# Designing a minibinder against a Planctomycetota carrier domain

The target is a carrier domain-containing protein from Planctomycetota.

Target sequence: MVRAFLRSPIEGEPLSISRTQVIDAIREIIRTDLKFSGIELGEELELVGGGLSLDSLDLLMLVTGIEKRFGHKISTKLLNRETMGSIGSFADFAHRELEALKS

Starting binder: SKIKKLEDMRSRLIKIKSKIKRADLEELYKAFVEIQKEFRKELLNEDDEKKKLVKEDADYAAERIRNDRDALKFFVEVMLEAINKKLEKAKKEQ

Structure prediction before any mutation:
């Protein structure tokens, strides 16, 4: 038995959170947790409207999924159209918030 | 019918939005959550992959905005856009 843990390969919290890690997590949640497949998840892709068209519960689960993966809560004051307009815009605000809370 | 259910949900969301600044937030939140459950049920009838969405995760996610009036307004608006898109599609397919 070579694996004894159910956690990710990196034990504990990461030393820092990169924007790329946040974007990758957003994409993974959309594909695997929200069950969206067959769509290119570019940063400019609109979360509301456009080809992806997430509903309210999808967006909420995206937020909570990010919070679970990085171990920090995102302020509900950041849950608005400006911050959640696209994958890239959400990644920017979430990354900034998560880095601020971590430090 | 599907169109009538979507139109009912839309009407109820418009009422929530019109009351968003004055009415009791807890009552608005509960009304929104009921519509969200109904809308998700309609999606499950259309998309088998979304039938696997765990109810507990959905309830937990909705709790995140229970006490934030501005956030609730945003998510009501998102739900309205989603419903309008579904209505357009359903009316085309008749």
């Amino acid at each position: 038995m070579v694996r004894a843990f159910l956690r990710s390969p990196i034990e504990g919290e990461p030393l820092s959170i990169s924007r790329t890690q946040v974007i990758d997590a957003i994409r993974e949640i959309i594909r695997t947790d929200l069950k969206f497949s067959g769509i290119e998840l570019g940063e400019e892709l609109e979360l509301v409207g456009g080809g992806l068209s997430l509903d309210s519960l999808d967006l909420l689960m995206l937020v909570t999924g990010i919070e679970k993966r990085f171990g920090h809560k995102i302020s509900t004051k950041l849950l608005n159209r400006e911050t959640m307009g696209s994958i890239g815009s959400f990644a920017d605000f979430a990354h900034r918030e998560l880095e601020a809370l971590k430090s | 019918s599907k169109i009538k259910k979507l139109e009912d949900m839309r009407s109820r969301l418009i009422k929530i939005k019109s009351k968003i600044k004055r009415a009791d937030l807890e009552e608005l939140y509960k009304a929104f959550v009921e519509i969200q459950k109904e809308f998700r049920k309609e999606l499950l009838n259309e998309d088998d992959e979304k039938k696997k969405l765990v109810k507990e995760d959905a309830d937990y996610a909705a709790e995140r905005i229970r006490n934030d009036r501005d956030a609730l307004k945003f998510f009501v608006e998102v739900m309205l856009e989603a419903i309008n898109k579904k209505l357009e599609k359903a009316k085309k397919e008749q």

All structures and binding outcomes here come from computational prediction, and none has been measured in an experiment.

## The hydrophobic center

The first step, I65R/F74I, is predicted to bind far worse than the starting design. In the start, binder Ile65 on helix 3 rests on target Leu60, while binder Phe74 on helix 4 lies against target Leu59, Leu79, Asn80, Arg81 and Met84. The variant has no reliable bound structure. A charge beside a leucine or the loss of a broad aromatic ring could each be responsible.

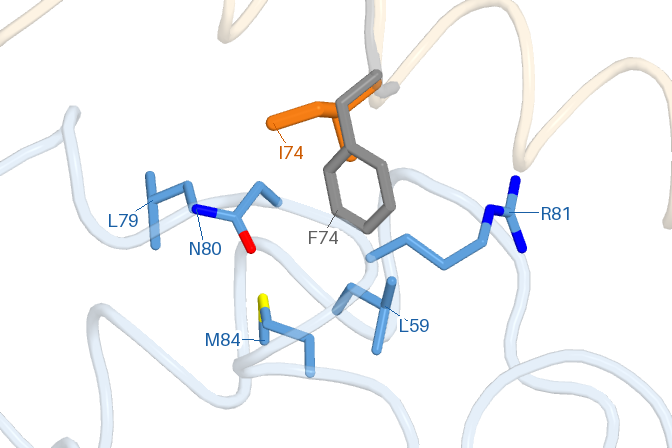
F74I near target Leu59, Leu79, Asn80, Arg81 and Met84, with the variant overlaid on the earlier pose (old side chain gray, new one orange, target residues blue). In every panel, a dashed line is a polar contact in that particular model; only those that persist from model to model count as bonds in the text.

D68W/V78Y also brings a large predicted loss against the start. Binder Asp68, in a loop, hydrogen-bonds to target Thr76, and binder Val78 on helix 4 fits against target Val48, Asp55 and Leu59. The variant again cannot be placed with confidence, perhaps because one or both sites lack room for a ring.

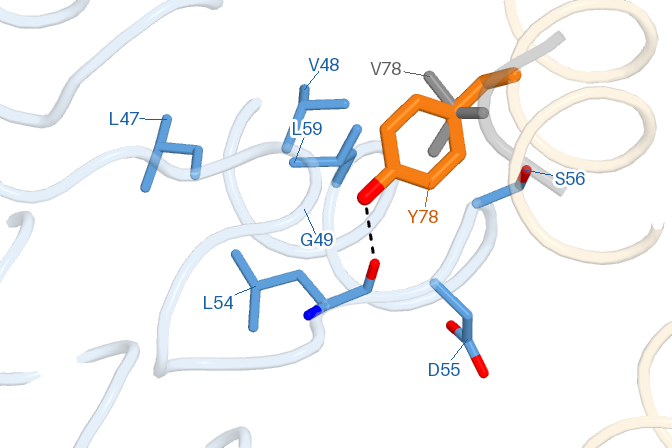
V78Y among target Leu47, Val48, Gly49, Leu54, Asp55, Ser56 and Leu59.

With A61V/M79R, predicted binding is much weaker. Binder Val61 touches target Leu60 and Met61, as the alanine did. Binder Arg79 gives up methionine's contacts with target Ser56 for a salt bridge to target Asp55, while the binder's Ala82 loses Asp55 and its Arg64 comes near the like charge of target Lys73. A new salt bridge evidently need not repay the disturbance around it.

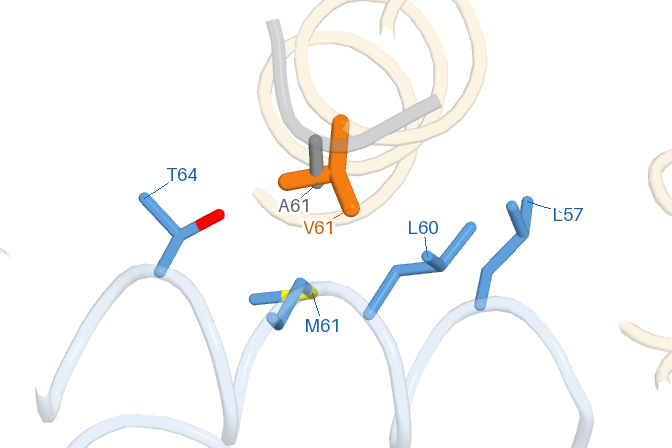
A61V beside target Leu57, Leu60, Met61 and Thr64.

M79L/E81V is expected to be a stronger binder than the start and becomes the running best. Binder Leu79 keeps the backbone hydrogen bond to target Ser56. Binder Val81 trades glutamate's salt bridge with target Arg81 for packing against target Val48, and binder Gln36 gains hydrogen bonds to target Asp55 and Ser56. Covering a nonpolar side chain may be worth more than an ion pair here, although the two mutations cannot be judged separately.

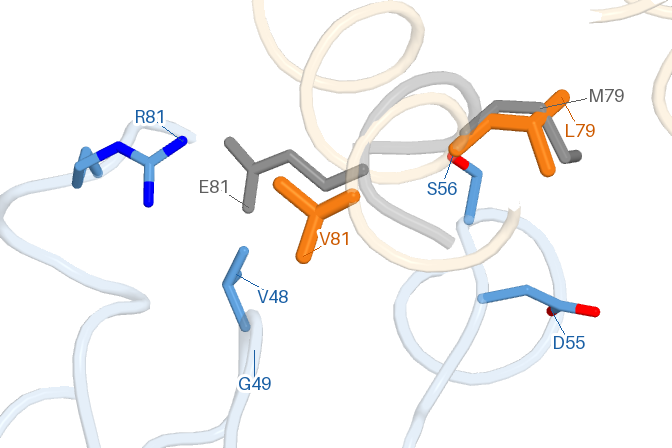
E81V and M79L near target Val48, Gly49, Asp55, Ser56 and Arg81.

## Around the target's Ser56 and Leu60

R40W/F75L is predicted to be neutral, so the running best stays. On binder helix 2, Arg40 forms salt bridges with target Asp55 and Asp58; tryptophan instead hydrogen-bonds to Asp55, keeps the contact with target Leu57 and reaches target Met61. Binder Leu75 retains phenylalanine's packing on target Ser56, Leu60 and Leu79 but loses Leu59. Both sites seem to accept a substitute that still covers the surface.

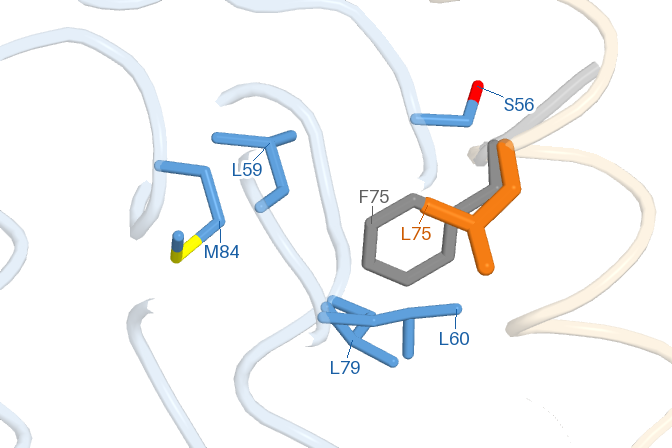
F75L with target Ser56, Leu59, Leu60, Leu79 and Met84.

A large predicted loss follows L53W/F75S. Binder Leu53 only grazes the target, whereas tryptophan hydrogen-bonds to the backbone of target Asp33 and packs against its Leu57 and Met61. Binder Ser75, however, hardly reaches target Ser56 and abandons the leucines that phenylalanine covered. Uncovering that patch is the likelier cause.

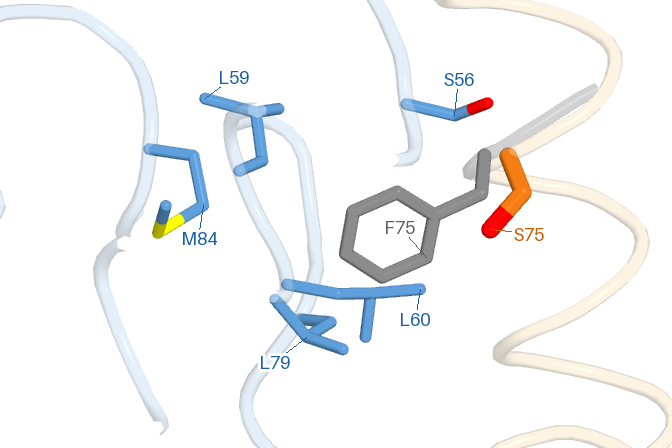
F75S with target Ser56, Leu59, Leu60, Leu79 and Met84.

## The polar rim and its neighbors

R64M/D68E leaves predicted binding about the same and is not kept. Binder Arg64 forms a salt bridge with target Glu67 and a hydrogen bond to the backbone of target Ile74. Methionine loses both but adds packing on target Val63 and Thr64. Binder Glu68 drops aspartate's hydrogen bonds to target Thr76 and Lys77 and simply leans on Lys77. The added nonpolar contact may offset the lost polar bonds.

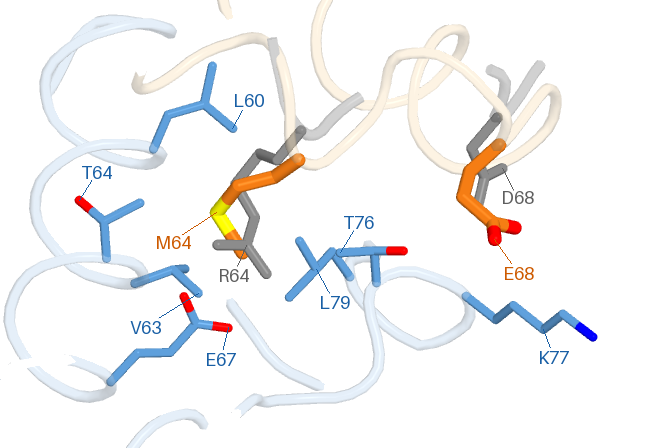
R64M and D68E near target Leu60, Val63, Thr64, Glu67, Thr76, Lys77 and Leu79.

The next step, R40M/V78A, is predicted to be strongly deleterious. Binder Met40 still touches target Leu57 but has no bond to either aspartate. Binder Ala78 keeps target Val48 while losing Asp55, Ser56 and Leu59. Since Trp40 was tolerated without salt bridges, suspicion falls on the gap at position 78, or on both mutations withdrawing from Asp55 together.

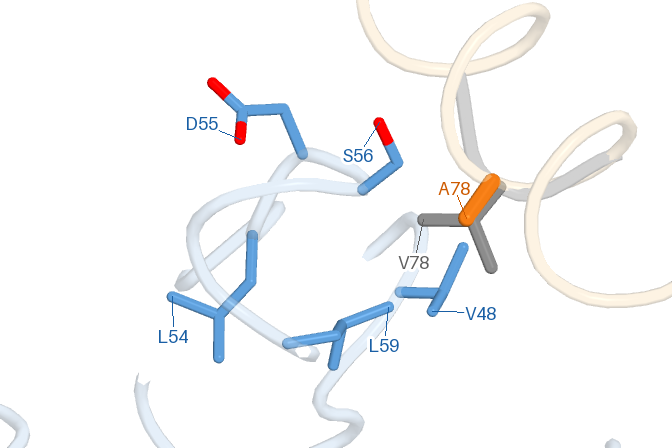
V78A beside target Val48, Leu54, Asp55, Ser56 and Leu59.

K50Y/D68E is expected to be a much weaker binder. In the running best, binder Lys50 on helix 3 lies against target Phe36; tyrosine finds no lasting partner. The binder adopts a different pose, with its Glu68 against target Leu60 instead of Thr76. Glu68 was tolerated alongside Met64, which points toward Tyr50 or this particular combination, though the contacts do not explain the move.

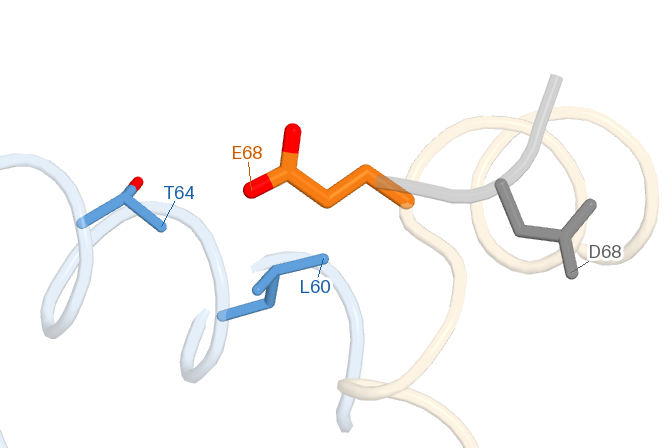
D68E near target Leu60 and Thr64, with the old binder overlaid on the new pose.

D57E/R64K gives a predicted gain and becomes the running best. Binder Asp57 had no stable contact, and glutamate only brushes target Met61. Binder Lys64 preserves arginine's bonds to target Glu67 and the Ile74 backbone, and its packing shifts from target Leu60 to Val63 and Leu79 while keeping Thr76. Binder Glu77 also gains a salt bridge with target Arg81. Lysine plausibly suits this site by offering both a nonpolar stem and a charged tip, but a contribution from Glu57 cannot be excluded.

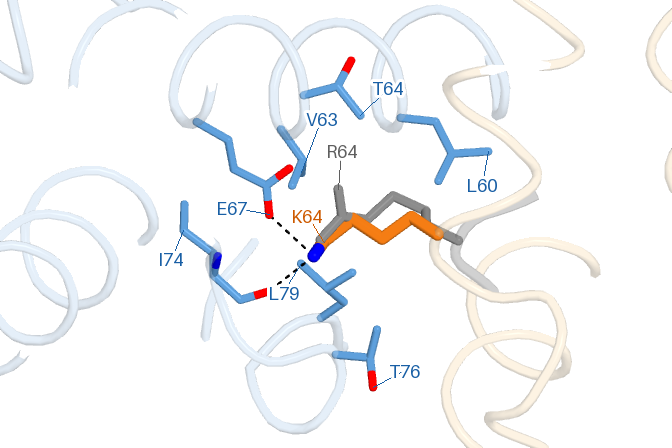
R64K among target Leu60, Val63, Thr64, Glu67, Ile74, Thr76 and Leu79.

Against this new running best, K64A/L79G is predicted to bind worse. Binder Ala64 loses lysine's polar bonds and packing, retaining just a slight touch on target Thr76. Binder Leu79 had only grazed target Ser56, and glycine makes a backbone hydrogen bond to it. The emptied site at 64 is a reasonable explanation, though glycine may also destabilize helix 4.

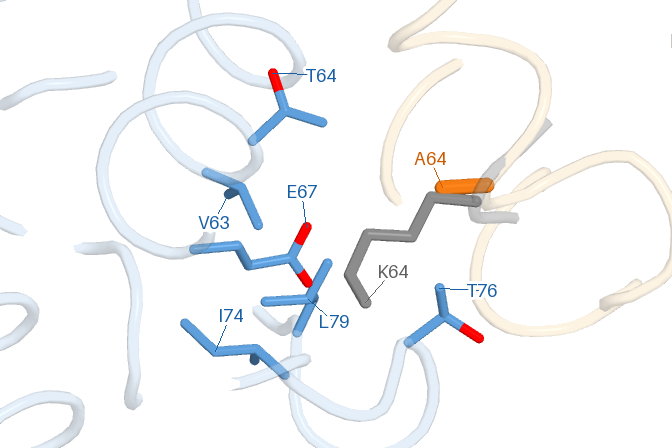
K64A with target Val63, Thr64, Glu67, Ile74, Thr76 and Leu79.

## Where helices 3 and 4 meet the target

For A71L/L79Y, predicted binding is far weaker. Both mutations enlarge helix 4 residues that make only light contact: binder Ala71 with target Thr76 and Leu79, and binder Leu79 with target Ser56. No dependable pose emerges, so crowding is only a guess, but light contact need not mean spare room.

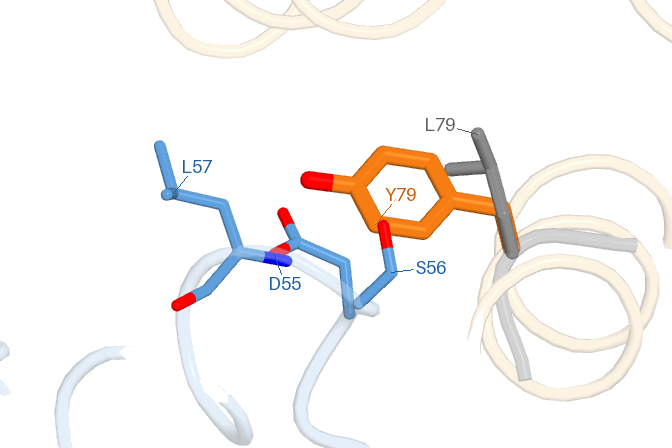
L79Y near target Asp55, Ser56 and Leu57, with the variant overlaid on the earlier pose.

A58V/F75L makes no appreciable difference to predicted binding and is set aside. Binder Val58 touches target Leu57, as alanine did. Binder Leu75 again loses target Leu59 while holding Ser56, Leu60 and Leu79, and binder Ala71 settles against target Leu79. This second neutral result supports leucine as an adequate substitute at 75.

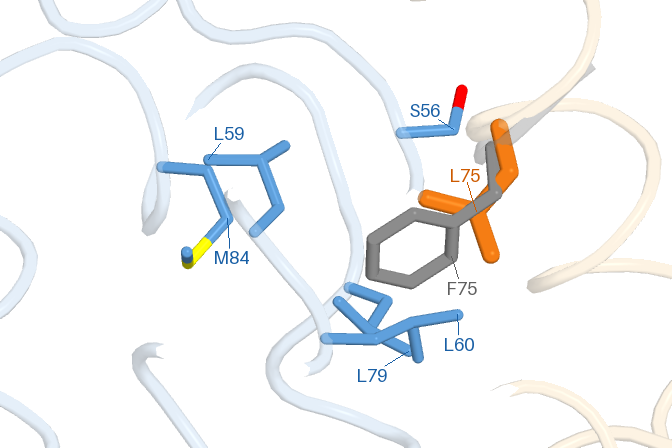
F75L beside target Ser56, Leu59, Leu60, Leu79 and Met84.

A61L/F75Y is predicted to be strongly deleterious. Binder Leu61 keeps target Leu60 but exchanges Met61 for Leu57, and binder Ala58 loses its contact with Leu57. Binder Tyr75 keeps all of phenylalanine's packing partners, so the contacts alone do not account for the size of the loss. The hydroxyl may be poorly suited to a leucine patch, or position 61 may need to stay small, as the variant with Val61 also suggests.

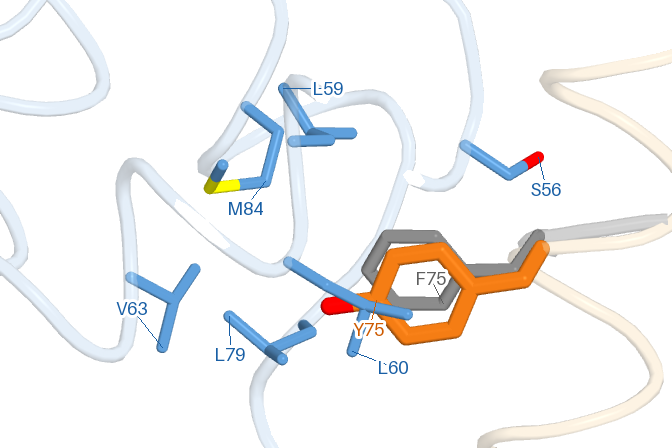
F75Y among target Ser56, Leu59, Leu60, Val63, Leu79 and Met84.

Q36M/F75M is expected to bind about as well as the running best, which is retained. Binder Met36 replaces glutamine's hydrogen bonds to target Ser56 and the Leu57 backbone with packing on those residues. Binder Met75 reaches the same partners as phenylalanine. An aromatic ring therefore appears unnecessary at 75, provided the side chain is sizable and nonpolar.

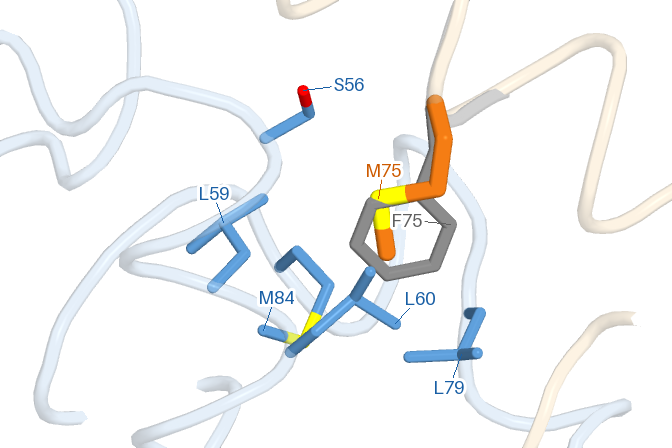
F75M with target Ser56, Leu59, Leu60, Leu79 and Met84.

A58V/I65Y results in a predicted loss. Binder Val58 still rests on target Leu57. Binder Tyr65 extends beyond isoleucine's partner, target Leu60, to Thr76 and Leu79, but the binder's Lys64 loses target Val63 and its Ala61 loses target Met61. Because Val58 was tolerated earlier, the tyrosine is the likelier cause, perhaps by displacing its neighbors.

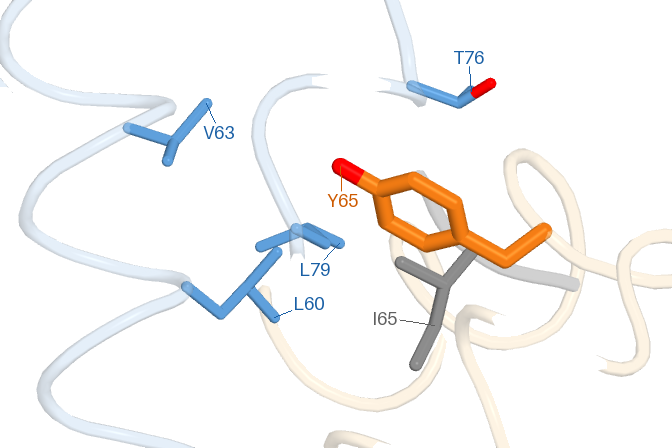
I65Y beside target Leu60, Val63, Thr76 and Leu79.

## What the target wants from a binder

The best design overall carries M79L/E81V and D57E/R64K. It is predicted to bind better than the start, with a confidently modelled interface.

Final binder: SKIKKLEDMRSRLIKIKSKIKRADLEELYKAFVEIQKEFRKELLNEDDEKKKLVKEEADYAAEKIRNDRDALKFFVEVLLVAINKKLEKAKKEQ

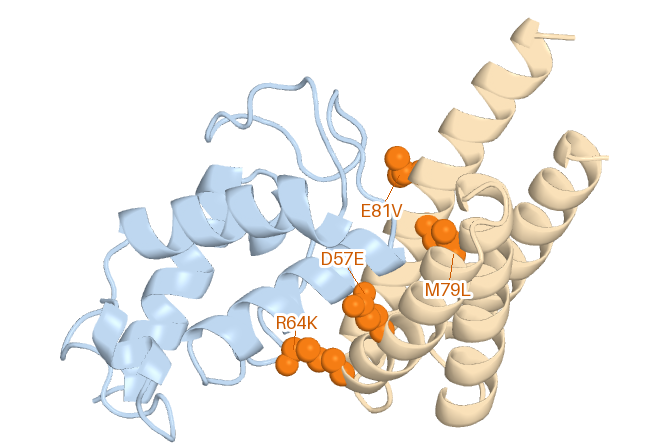
The whole final complex, with the target pale blue, the binder pale orange and the side chains that differ from the start as orange spheres.

The predictions favor a nonpolar center on binder helix 4, with Phe74, Phe75 and Val78 covering the patch formed by target Val48, Leu59, Leu60, Leu79 and Met84. Leucine or methionine can serve at binder position 75, and Val81 extends the coverage of target Val48. On helix 3, they favor a small Ala61 and a nonpolar Ile65 against target Leu60.

At the rim, binder position 64 appears to need a long side chain, with lysine able both to pack and to pair with target Glu67. Binder Arg40 complements target Asp55 and Asp58, and binder Gln36 meets target Ser56 and Leu57, though tryptophan and methionine, respectively, are tolerated there.

The predictions argue against shrinking binder positions 64, 75 or 78, adding bulk at 61, 65, 71 or 78, and placing a polar group at 75 or arginine, tyrosine or glycine at 79. Every step changes two residues, so each of these preferences is an inference from paired mutations.